The target is a DUF1904 domain-containing protein from Bacillota: MPQIRIRGVKKEDIKTISKEMVDNLEKIIGCPRDYFTIEVLNSTFIQDGEETDGYPFVEVAWFDRGQEIRDKVAEEITMRVKGVTGANVVDVAFSTFEKNSYYENGGHF

The starting binder is an antibody Fv: VH: QVQLQESGAGLVKPSETLSLTCGVAGGSVSGYYQSWIRQPPGKGLEWIGEISRGGSIYYNPSLKSRVTISVDTSKSQFSLKLSSVTAADTAVYYCARINGGIADFPGFAYWGQGTLVTVSS VL: DIQMTQSPSILSASVGDRVTITCRASQSINQYVAWYQQKPGKAPTLVIYDTDDLQSGVPSRFSGTESGTEFTLTISSLQPDDFATYYCQQRYANSITFGQGTKLEIK

In silico complex, binder last:
């Protein structure tokens, strides 16, 4: 289940690209479409006591699919976010769930 | 324990509609990936379609024009209709569910016993 | 549309043998693969899910591996109860495909 958490990007920009991005991520990952969750997080960025504009930061939390798939997912997300925001830098980071530590309705694998 | 049971007419005439229902006992029909799968006598398994956990319905492209899958949550049932049947649609029909949530890759952990549907003139 | 080509169609073996059944995906992308055992007149039963995870209650002599587009079910020491037909199954997005099946017969 890929949970895609996005900071430093306006929700309207993500709404614009989300369908096409998930279409491509389905092909890359091969998981069911309902497994994708996209959250746009309202974030305040602080540097040296001051608020800053921040930058696009995307976290993908999932059950790992290996380096080749991570590379392709990061490429797709980066391209889409750059395209809609015009940002020079987009960071994508992966967090891996462990099956026996992920609970749904009180159970795990 | 979740248990699945297929029901419906075992004999269907050519050009008519095959109609089956999967009853779900010991759990909810909502929020789970569930499929219809068939097996012609002496042949392999063919996936017909699924209901996603969110309620979206997806079909095998080769059958899409003739297939309808639906859910009745009040009766804990999901159903298959296959229109314009021919002898090629004679098969054992199964309903199946993946185990639990979104954390894992689809393996059908729960199967009904299967029901033979014969298409015959 | 991803196809799964399963081989061999028929495999003859003796109790105690190590046997290997192979499915090849038509595209070079990581896919979710499950393996099923089916005995005559019965519904399939899940053996392996997520390519290499044993379903609860399945003996440890069953294992799964992958290499590129090839997925393999291995039975390390064949038992009488293991003679059955085996199917691989993959999911690509919201589409599911089964292999053609391998009938494992007593030699």
């Amino acid at each position: 289940m890929p949970q895609i958490r996005i900071r430093g990007v306006k929700k309207e920009d993500i709404k614009t690209i989300s369908k096409e991005m998930v279409d491509n991520l389905e092909k890359i990952i091969g998981c069911p479409r309902d497994y994708f969750t996209i959250e746009v997080l309202n974030s305040t960025f602080i540097q040296d006591g001051e608020e800053t504009d921040g930058y696009p930061f995307v976290e993908v939390a999932w059950f790992d699919r290996g380096q080749e798939i991570r590379d392709k997912v990061a490429e797709e997300i980066t391209m889409r976010v750059k395209g809609v925001t015009g940002a020079n830098v987009v960071d994508v980071a992966f967090s891996t769930f462990e099956k026996n530590s992920y609970y749904e309705n009180g159970g795990h694998f | 324990q979740v248990q699945l049971q297929e029901s419906g007419a075992g004999l269907v005439k050519p050009s008519e509609t095959l109609s089956l229902t999967c009853g779900v006992a010991g759990g909810s029909v909502s929020g789970y990936y569930q499929s219809w799968i068939r097996q012609p006598p002496g042949k392999g398994l063919e996936w017909i379609g699924e209901i996603s956990r969110g309620g979206s319905i997806y079909y095998n492209p080769s059958l899409k024009s003739r297939v309808t899958i639906s859910v009745d949550t009040s009766k804990s049932q999901f159903s298959l209709k296959l229109s314009s049947v021919t002898a090629a649609d004679t098969a054992v029909y199964y309903c199946a569910r993946i185990n639990g949530g979104i954390a894992d890759f689809p393996g059908f952990a729960y199967w009904g016993q299967g029901t033979l549907v014969t298409v015959s003139s | 549309d991803i196809q799964m080509t399963q081989s061999p169609s028929i495999l003859s073996a003796s109790v105690g043998d190590r046997v290997t059944i192979t499915c090849r995906a038509s595209q070079s992308i990581n896919q979710y693969v499950a393996w099923y055992q089916q005995k005559p007149g019965k519904a399939p039963t899940l053996v392996i899910y997520d390519t290499d995870d044993l379903q609860s209650g399945v003996p440890s002599r069953f294992s799964g591996t992958e290499s590129g587009t090839e997925f393999t079910l291995t039975i390390s020491s064949l038992q009488p109860d293991d003679f059955a037909t085996y199917y691989c199954q993959q999911r690509y997005a919201n589409s599911i495909t089964f292999g053609q099946g391998t009938k494992l017969e007593i030699k």

The site on the target includes a stretch of helix and loop from Glu26 to Tyr35, together with Met1, Phe63, Arg65, Lys99, Glu104 and Phe109. It mixes aromatic surfaces, charges of both signs and accessible backbone. Target residues carry no prefix, while binder residues are marked H: or L: for the heavy or light chain and numbered sequentially along each. All structures and effects on binding are computed estimates, presumably reasonable but not measured.

Each mutant is compared with the parent sequence, the best design so far. The first combines H:S52Y in CDR-H2 with H:A103L in CDR-H3. The starting Fv cannot be placed reliably on the target, so none of its residues has known contacts. The predicted outcome for binding is a decline. Both side chains grow, but the mutant also lacks a reliable pose, so the cause is unclear.

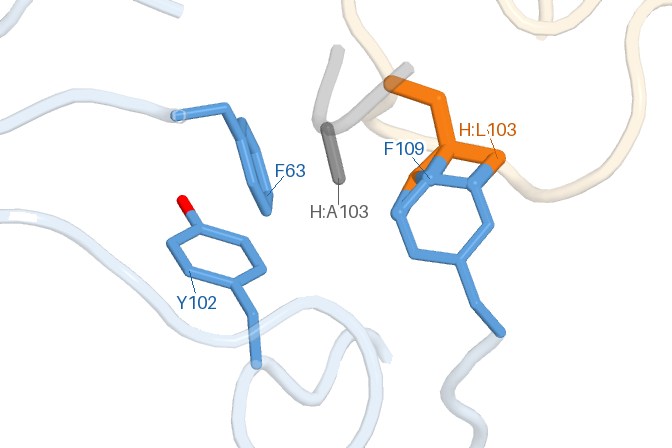
H:A103L is shown with the old side chain in gray, the new one in orange, and target Phe63, Tyr102 and Phe109 in blue. Only one of the repeated predictions is pictured each time, with dashes for its possible hydrogen bonds; a bond that most other predictions lack is treated as absent in the text.

The next mutant removes two charges, through H:R53G in CDR-H2 and L:D50Y in CDR-L2. It is predicted to bind worse. Its placement remains uncertain, and neither mutation is kept.

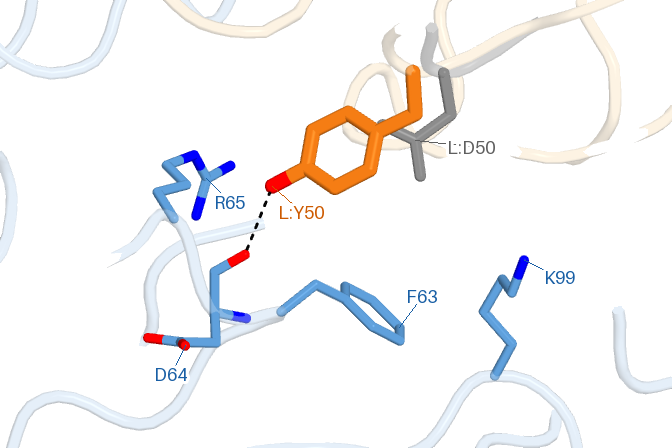
L:D50Y is shown with target Phe63, Asp64, Arg65 and Lys99.

H:R53Y and H:Y58I shift an aromatic ring along CDR-H2, while L:Y92P puts proline into CDR-L3. The modelled grip is looser than before. Proline restricts a loop's backbone, but without a dependable pose the loss cannot be traced to it.

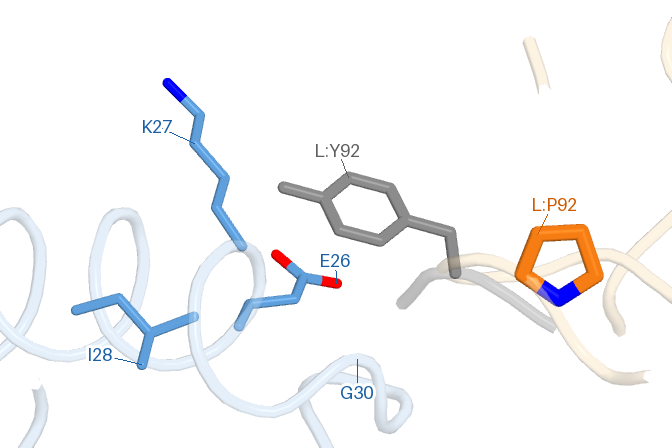
L:Y92P is shown with target Glu26, Lys27, Ile28 and Gly30.

H:A103H, L:S28D and L:A93N bring larger polar side chains to CDR-H3, CDR-L1 and CDR-L3. This mutant behaves as a compromised binder in the prediction, again with no trustworthy contacts to explain why.

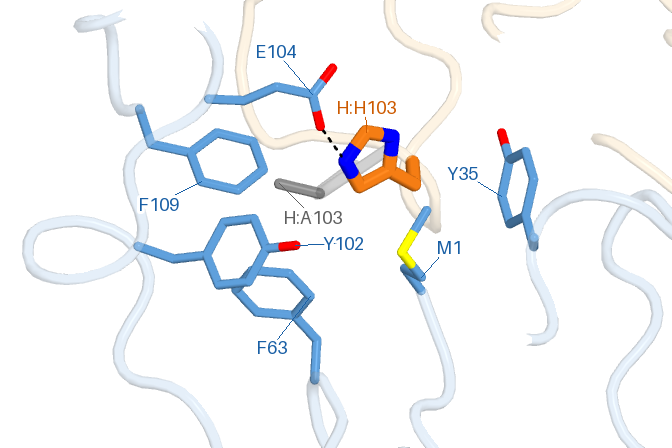
H:A103H is shown with target residues including Tyr35, Phe63 and Phe109.

H:Y33L and H:Y58L replace tyrosines in CDR-H1 and CDR-H2, and L:D53Y adds one to CDR-L2. The computed outcome is a decline in binding, and the pose stays unresolved.

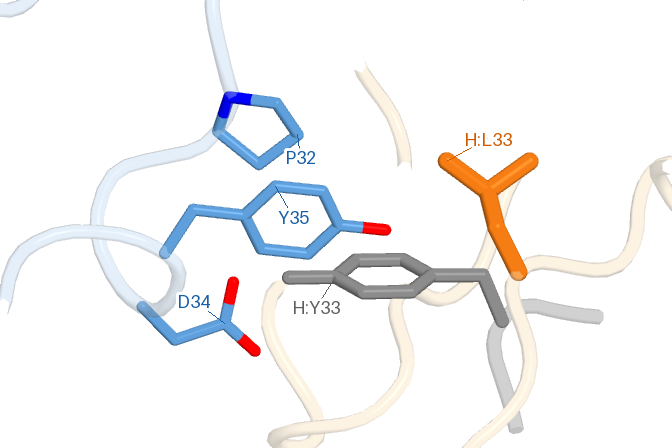
H:Y33L is shown with target Pro32, Asp34 and Tyr35.

L:N94V exchanges an amide in CDR-L3 for a branched hydrocarbon. The mutant is expected to bind worse. Valine's side chain cannot form hydrogen bonds, which may matter, although there is no reliable structure in which to check.

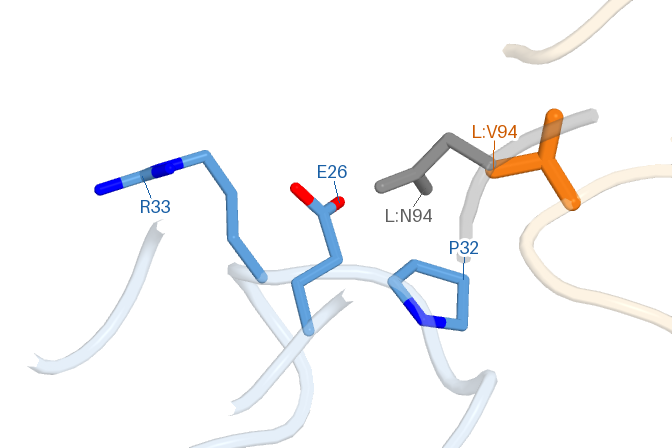
L:N94V is shown with target Glu26, Pro32 and Arg33.

L:Y92F removes only a hydroxyl from the same loop. The predicted grip is tighter than before, and this mutant becomes the parent sequence. The Fv now takes a defined position, with L:Phe92 against Lys27 and Gly30. A plain ring may settle there more easily than one whose hydroxyl needs water or a polar partner.

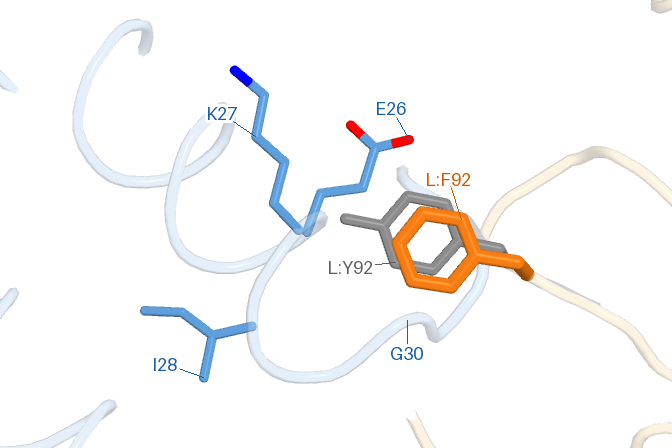
L:Y92F is shown with target Glu26, Lys27, Ile28 and Gly30.

The next mutations are H:G54R, H:G100S and H:I102R. In the parent, the H:Gly54 backbone hydrogen-bonds to Asp34, and H:Gly100 has no consistent partner. H:Ile102 rests against Met1 and Glu104, bonding to the latter through its backbone. The mutant behaves as a greatly improved binder in the prediction, and all three mutations are carried forward.

H:Arg54 keeps the backbone bond and adds packing against Asp34. H:Ser100 hydrogen-bonds to Glu104 and touches Phe109, while H:Arg102 holds Glu104 but leaves Met1. Elsewhere, H:Arg53 trades its Asp34 packing and Glu104 salt bridge for a bond to the Asp34 backbone, and L:Asn30 gains a bond to the Ile28 backbone. Serine's hydroxyl and extra positive charge plausibly suit this acidic patch, although neither new arginine forms a salt bridge and the credit cannot be divided.

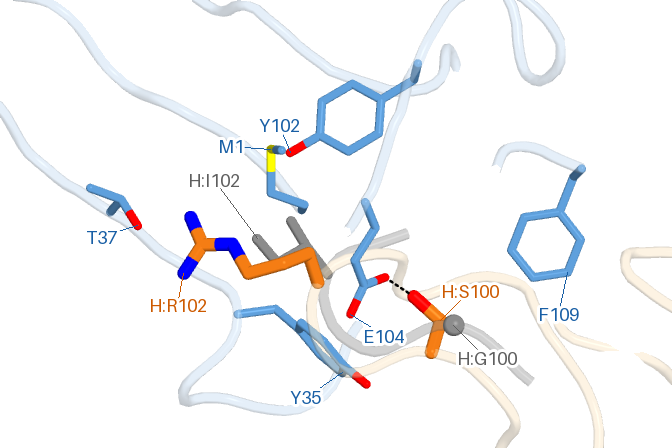
H:I102R and H:G100S are shown with target residues including Met1, Tyr35, Glu104 and Phe109.

H:R53P is then paired with L:T51A. H:Arg53 hydrogen-bonds with Asp34 and leans on Tyr35, whereas L:Thr51 makes no lasting target contact. The predicted outcome is a large improvement in binding, and both mutations enter the parent sequence.

H:Pro53 sits against Asp34, and L:Ala51 stays out of steady contact. The H:Ser100 backbone now bonds to Tyr35, the H:Arg102 backbone takes over from H:Asp104 in bonding to the Met1 backbone, and L:Phe92 reaches Ile29. Such scattered changes suggest that the loops seat better, through either mutation or both.

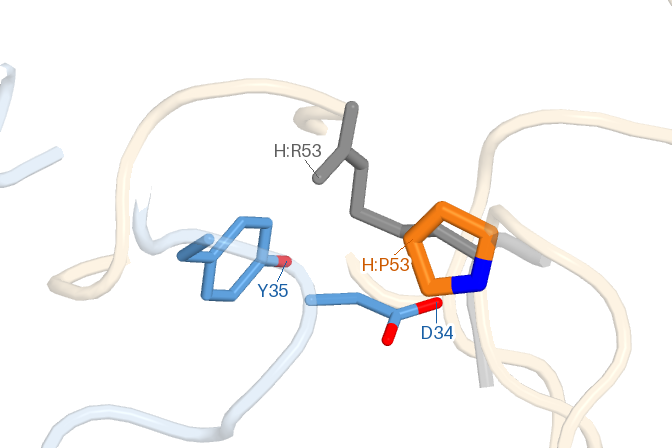
H:R53P is shown with target Asp34 and Tyr35.

Another mutant carries H:Y33A, H:S100F and L:Y32F. H:Tyr33 covers Pro32, Asp34 and Tyr35 and bonds to the Asp34 backbone, while H:Ser100 engages Tyr35, Glu104 and Phe109. L:Tyr32 lies against Gly30, Cys31 and Arg65, bonding to Arg65 and the Cys31 backbone. The mutant is predicted to bind far worse.

H:Ala33 only grazes Tyr35. H:Phe100 meets Glu104, His108 and Phe109, and L:Phe32 still meets Gly30 and Arg65, but both positions lose their hydrogen bonds. Nonpolar packing seems a poor substitute for them, even with some new bonding between CDR-H2 and Asp34.

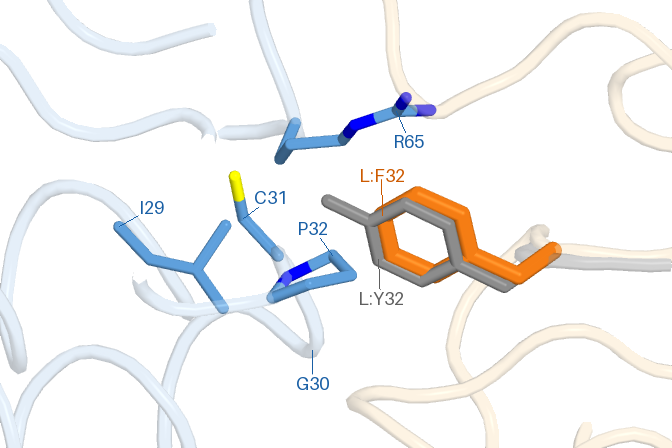
L:Y32F is shown with target residues including Gly30, Cys31 and Arg65.

H:Y33N changes the tyrosine over Pro32, Asp34 and Tyr35 again, now alongside H:S52Y and H:F105Q. H:Ser52 touches and hydrogen-bonds to Asp34, and H:Phe105 sits among Phe63, Lys99 and Phe109. The modelled grip is far looser than before, and the Fv can no longer be placed with confidence. Losing two interface rings while crowding a serine's position is a plausible cause, but the effects are not separable.

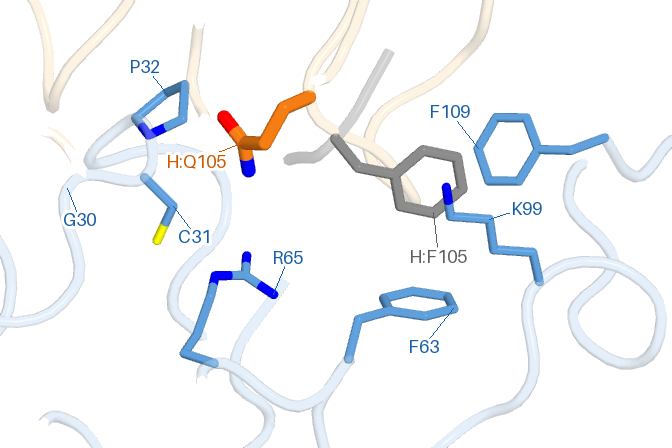
H:F105Q is shown with target residues including Phe63, Lys99 and Phe109.

Next come H:I98M, H:R102Y and L:N94Q. H:Ile98 just brushes Tyr35, H:Arg102 contacts Met1 and Glu104, and L:Asn94 bonds to Glu26 and the Arg33 backbone. The computed mutant behaves as a severely compromised binder.

H:Met98 remains marginal. H:Tyr102 bonds to Met1 and Glu104 through its backbone but no longer packs against the glutamate, and L:Gln94 keeps Glu26 but loses Arg33. New bonds appear elsewhere, yet H:Pro106 leaves Phe109 and the L:Asn30 backbone releases Arg65. The lost positive charge and the longer amide may both contribute.

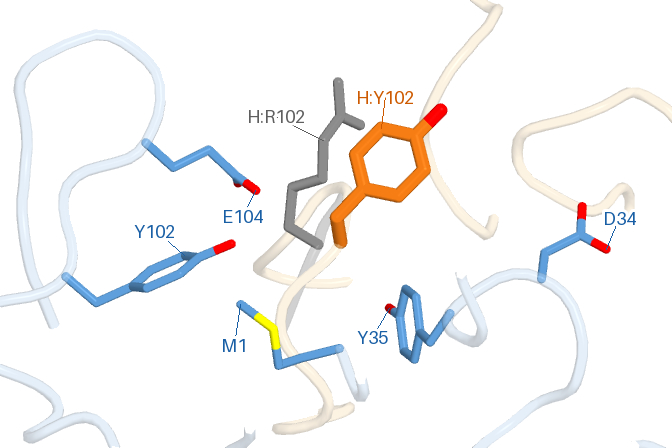
H:R102Y is shown with target residues including Met1, Tyr35 and Glu104.

H:A103G deletes a single methyl group. The parent's alanine touches Phe63, and its backbone bonds to Tyr35. The predicted outcome is a steep decline in binding. Glycine preserves the bond but loses Phe63, and the contacts of H:Pro106 with Phe109 and L:Asn30 with Arg65 also disappear. The methyl probably both fills space and steadies CDR-H3, since glycine allows a backbone much more freedom.

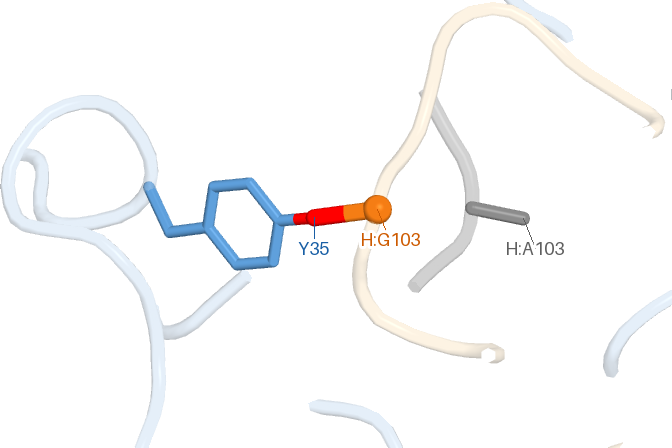
H:A103G is shown with target Tyr35, with the parent binder laid onto the mutant's pose.

H:N99Q is combined with L:D50Y. H:Asn99 rests on Phe109, and L:Asp50 forms salt bridges with Arg65 and Lys99. The mutant is expected to bind far worse. H:Gln99 scarcely reaches Phe109, and L:Tyr50 bonds to the Asp64 backbone in place of the salt bridges. L:Asn30 also loses Arg65, and L:Phe92 loses Ile29. Removing an acid between two basic residues is a likely cost, although L:D50Y is never tested alone.

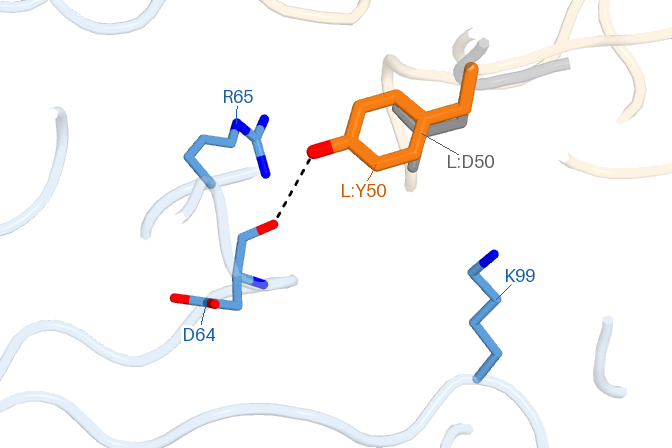
L:D50Y is shown with target Asp64, Arg65 and Lys99.

H:Y33F, H:P53L and H:A103V alter, respectively, the tyrosine bonded to the Asp34 backbone, the proline against Asp34 and the alanine against Phe63. The predicted grip is much looser than before.

H:Phe33 keeps Pro32 and Tyr35 but loses Asp34. H:Leu53 contacts Asp34 and Tyr35, and H:Val103 meets Tyr102 and Phe109 instead of Phe63. The backbone bonds from H:Ser100 to Tyr35 and H:Arg102 to Met1 are lost. The added bulk may displace the loops, compounding the loss of the hydroxyl.

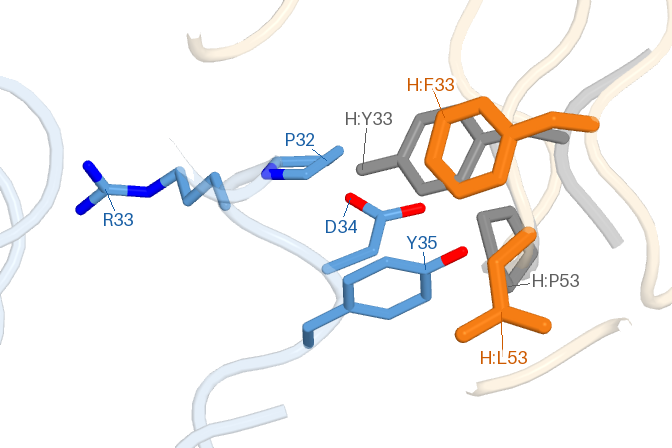
H:Y33F and H:P53L are shown with target Pro32, Arg33, Asp34 and Tyr35.

The best design overall carries H:R53P, H:G54R, H:G100S, H:I102R, L:T51A and L:Y92F. It has a confidently modelled interface and is predicted to bind far better than the starting Fv: VH: QVQLQESGAGLVKPSETLSLTCGVAGGSVSGYYQSWIRQPPGKGLEWIGEISPRGSIYYNPSLKSRVTISVDTSKSQFSLKLSSVTAADTAVYYCARINSGRADFPGFAYWGQGTLVTVSS VL: DIQMTQSPSILSASVGDRVTITCRASQSINQYVAWYQQKPGKAPTLVIYDADDLQSGVPSRFSGTESGTEFTLTISSLQPDDFATYYCQQRFANSITFGQGTKLEIK

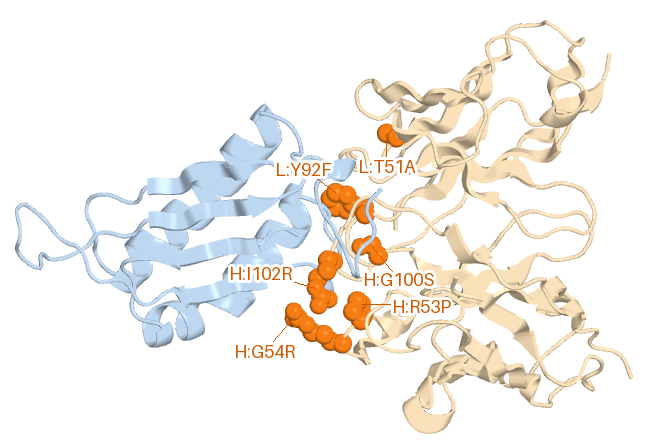
The final complex is shown with the target in pale blue, the binder in pale orange and the mutated side chains as orange spheres.

The predictions favor a binder that answers each patch of this target with matching chemistry. Around Asp34 and Tyr35, they favor the ring and hydroxyl of H:Tyr33, a small polar H:Ser52, and H:Pro53 followed by H:Arg54. CDR-H3 meets Glu104 with H:Ser100, H:Arg102 and its own backbone. It covers Phe63 and Phe109 with a compact H:Ala103 and an aromatic H:Phe105, supported by H:Asn99 and H:Pro106.

The basic patch of Arg65 and Lys99 suits the acids H:Asp104, L:Asp50 and L:Asp53. The stretch from Glu26 to Arg33 takes hydrogen bonds from L:Asn30, L:Tyr32 and L:Asn94, and a nonpolar ring from L:Phe92.

Single mutations support phenylalanine over tyrosine at L:92, asparagine over valine at L:94 and alanine over glycine at H:103, while the other preferences rest on combined mutations or modelled contacts. On that evidence, the predictions favor leaving bonded hydroxyls, paired charges and interface rings intact, and avoiding extra bulk where a small residue already fits.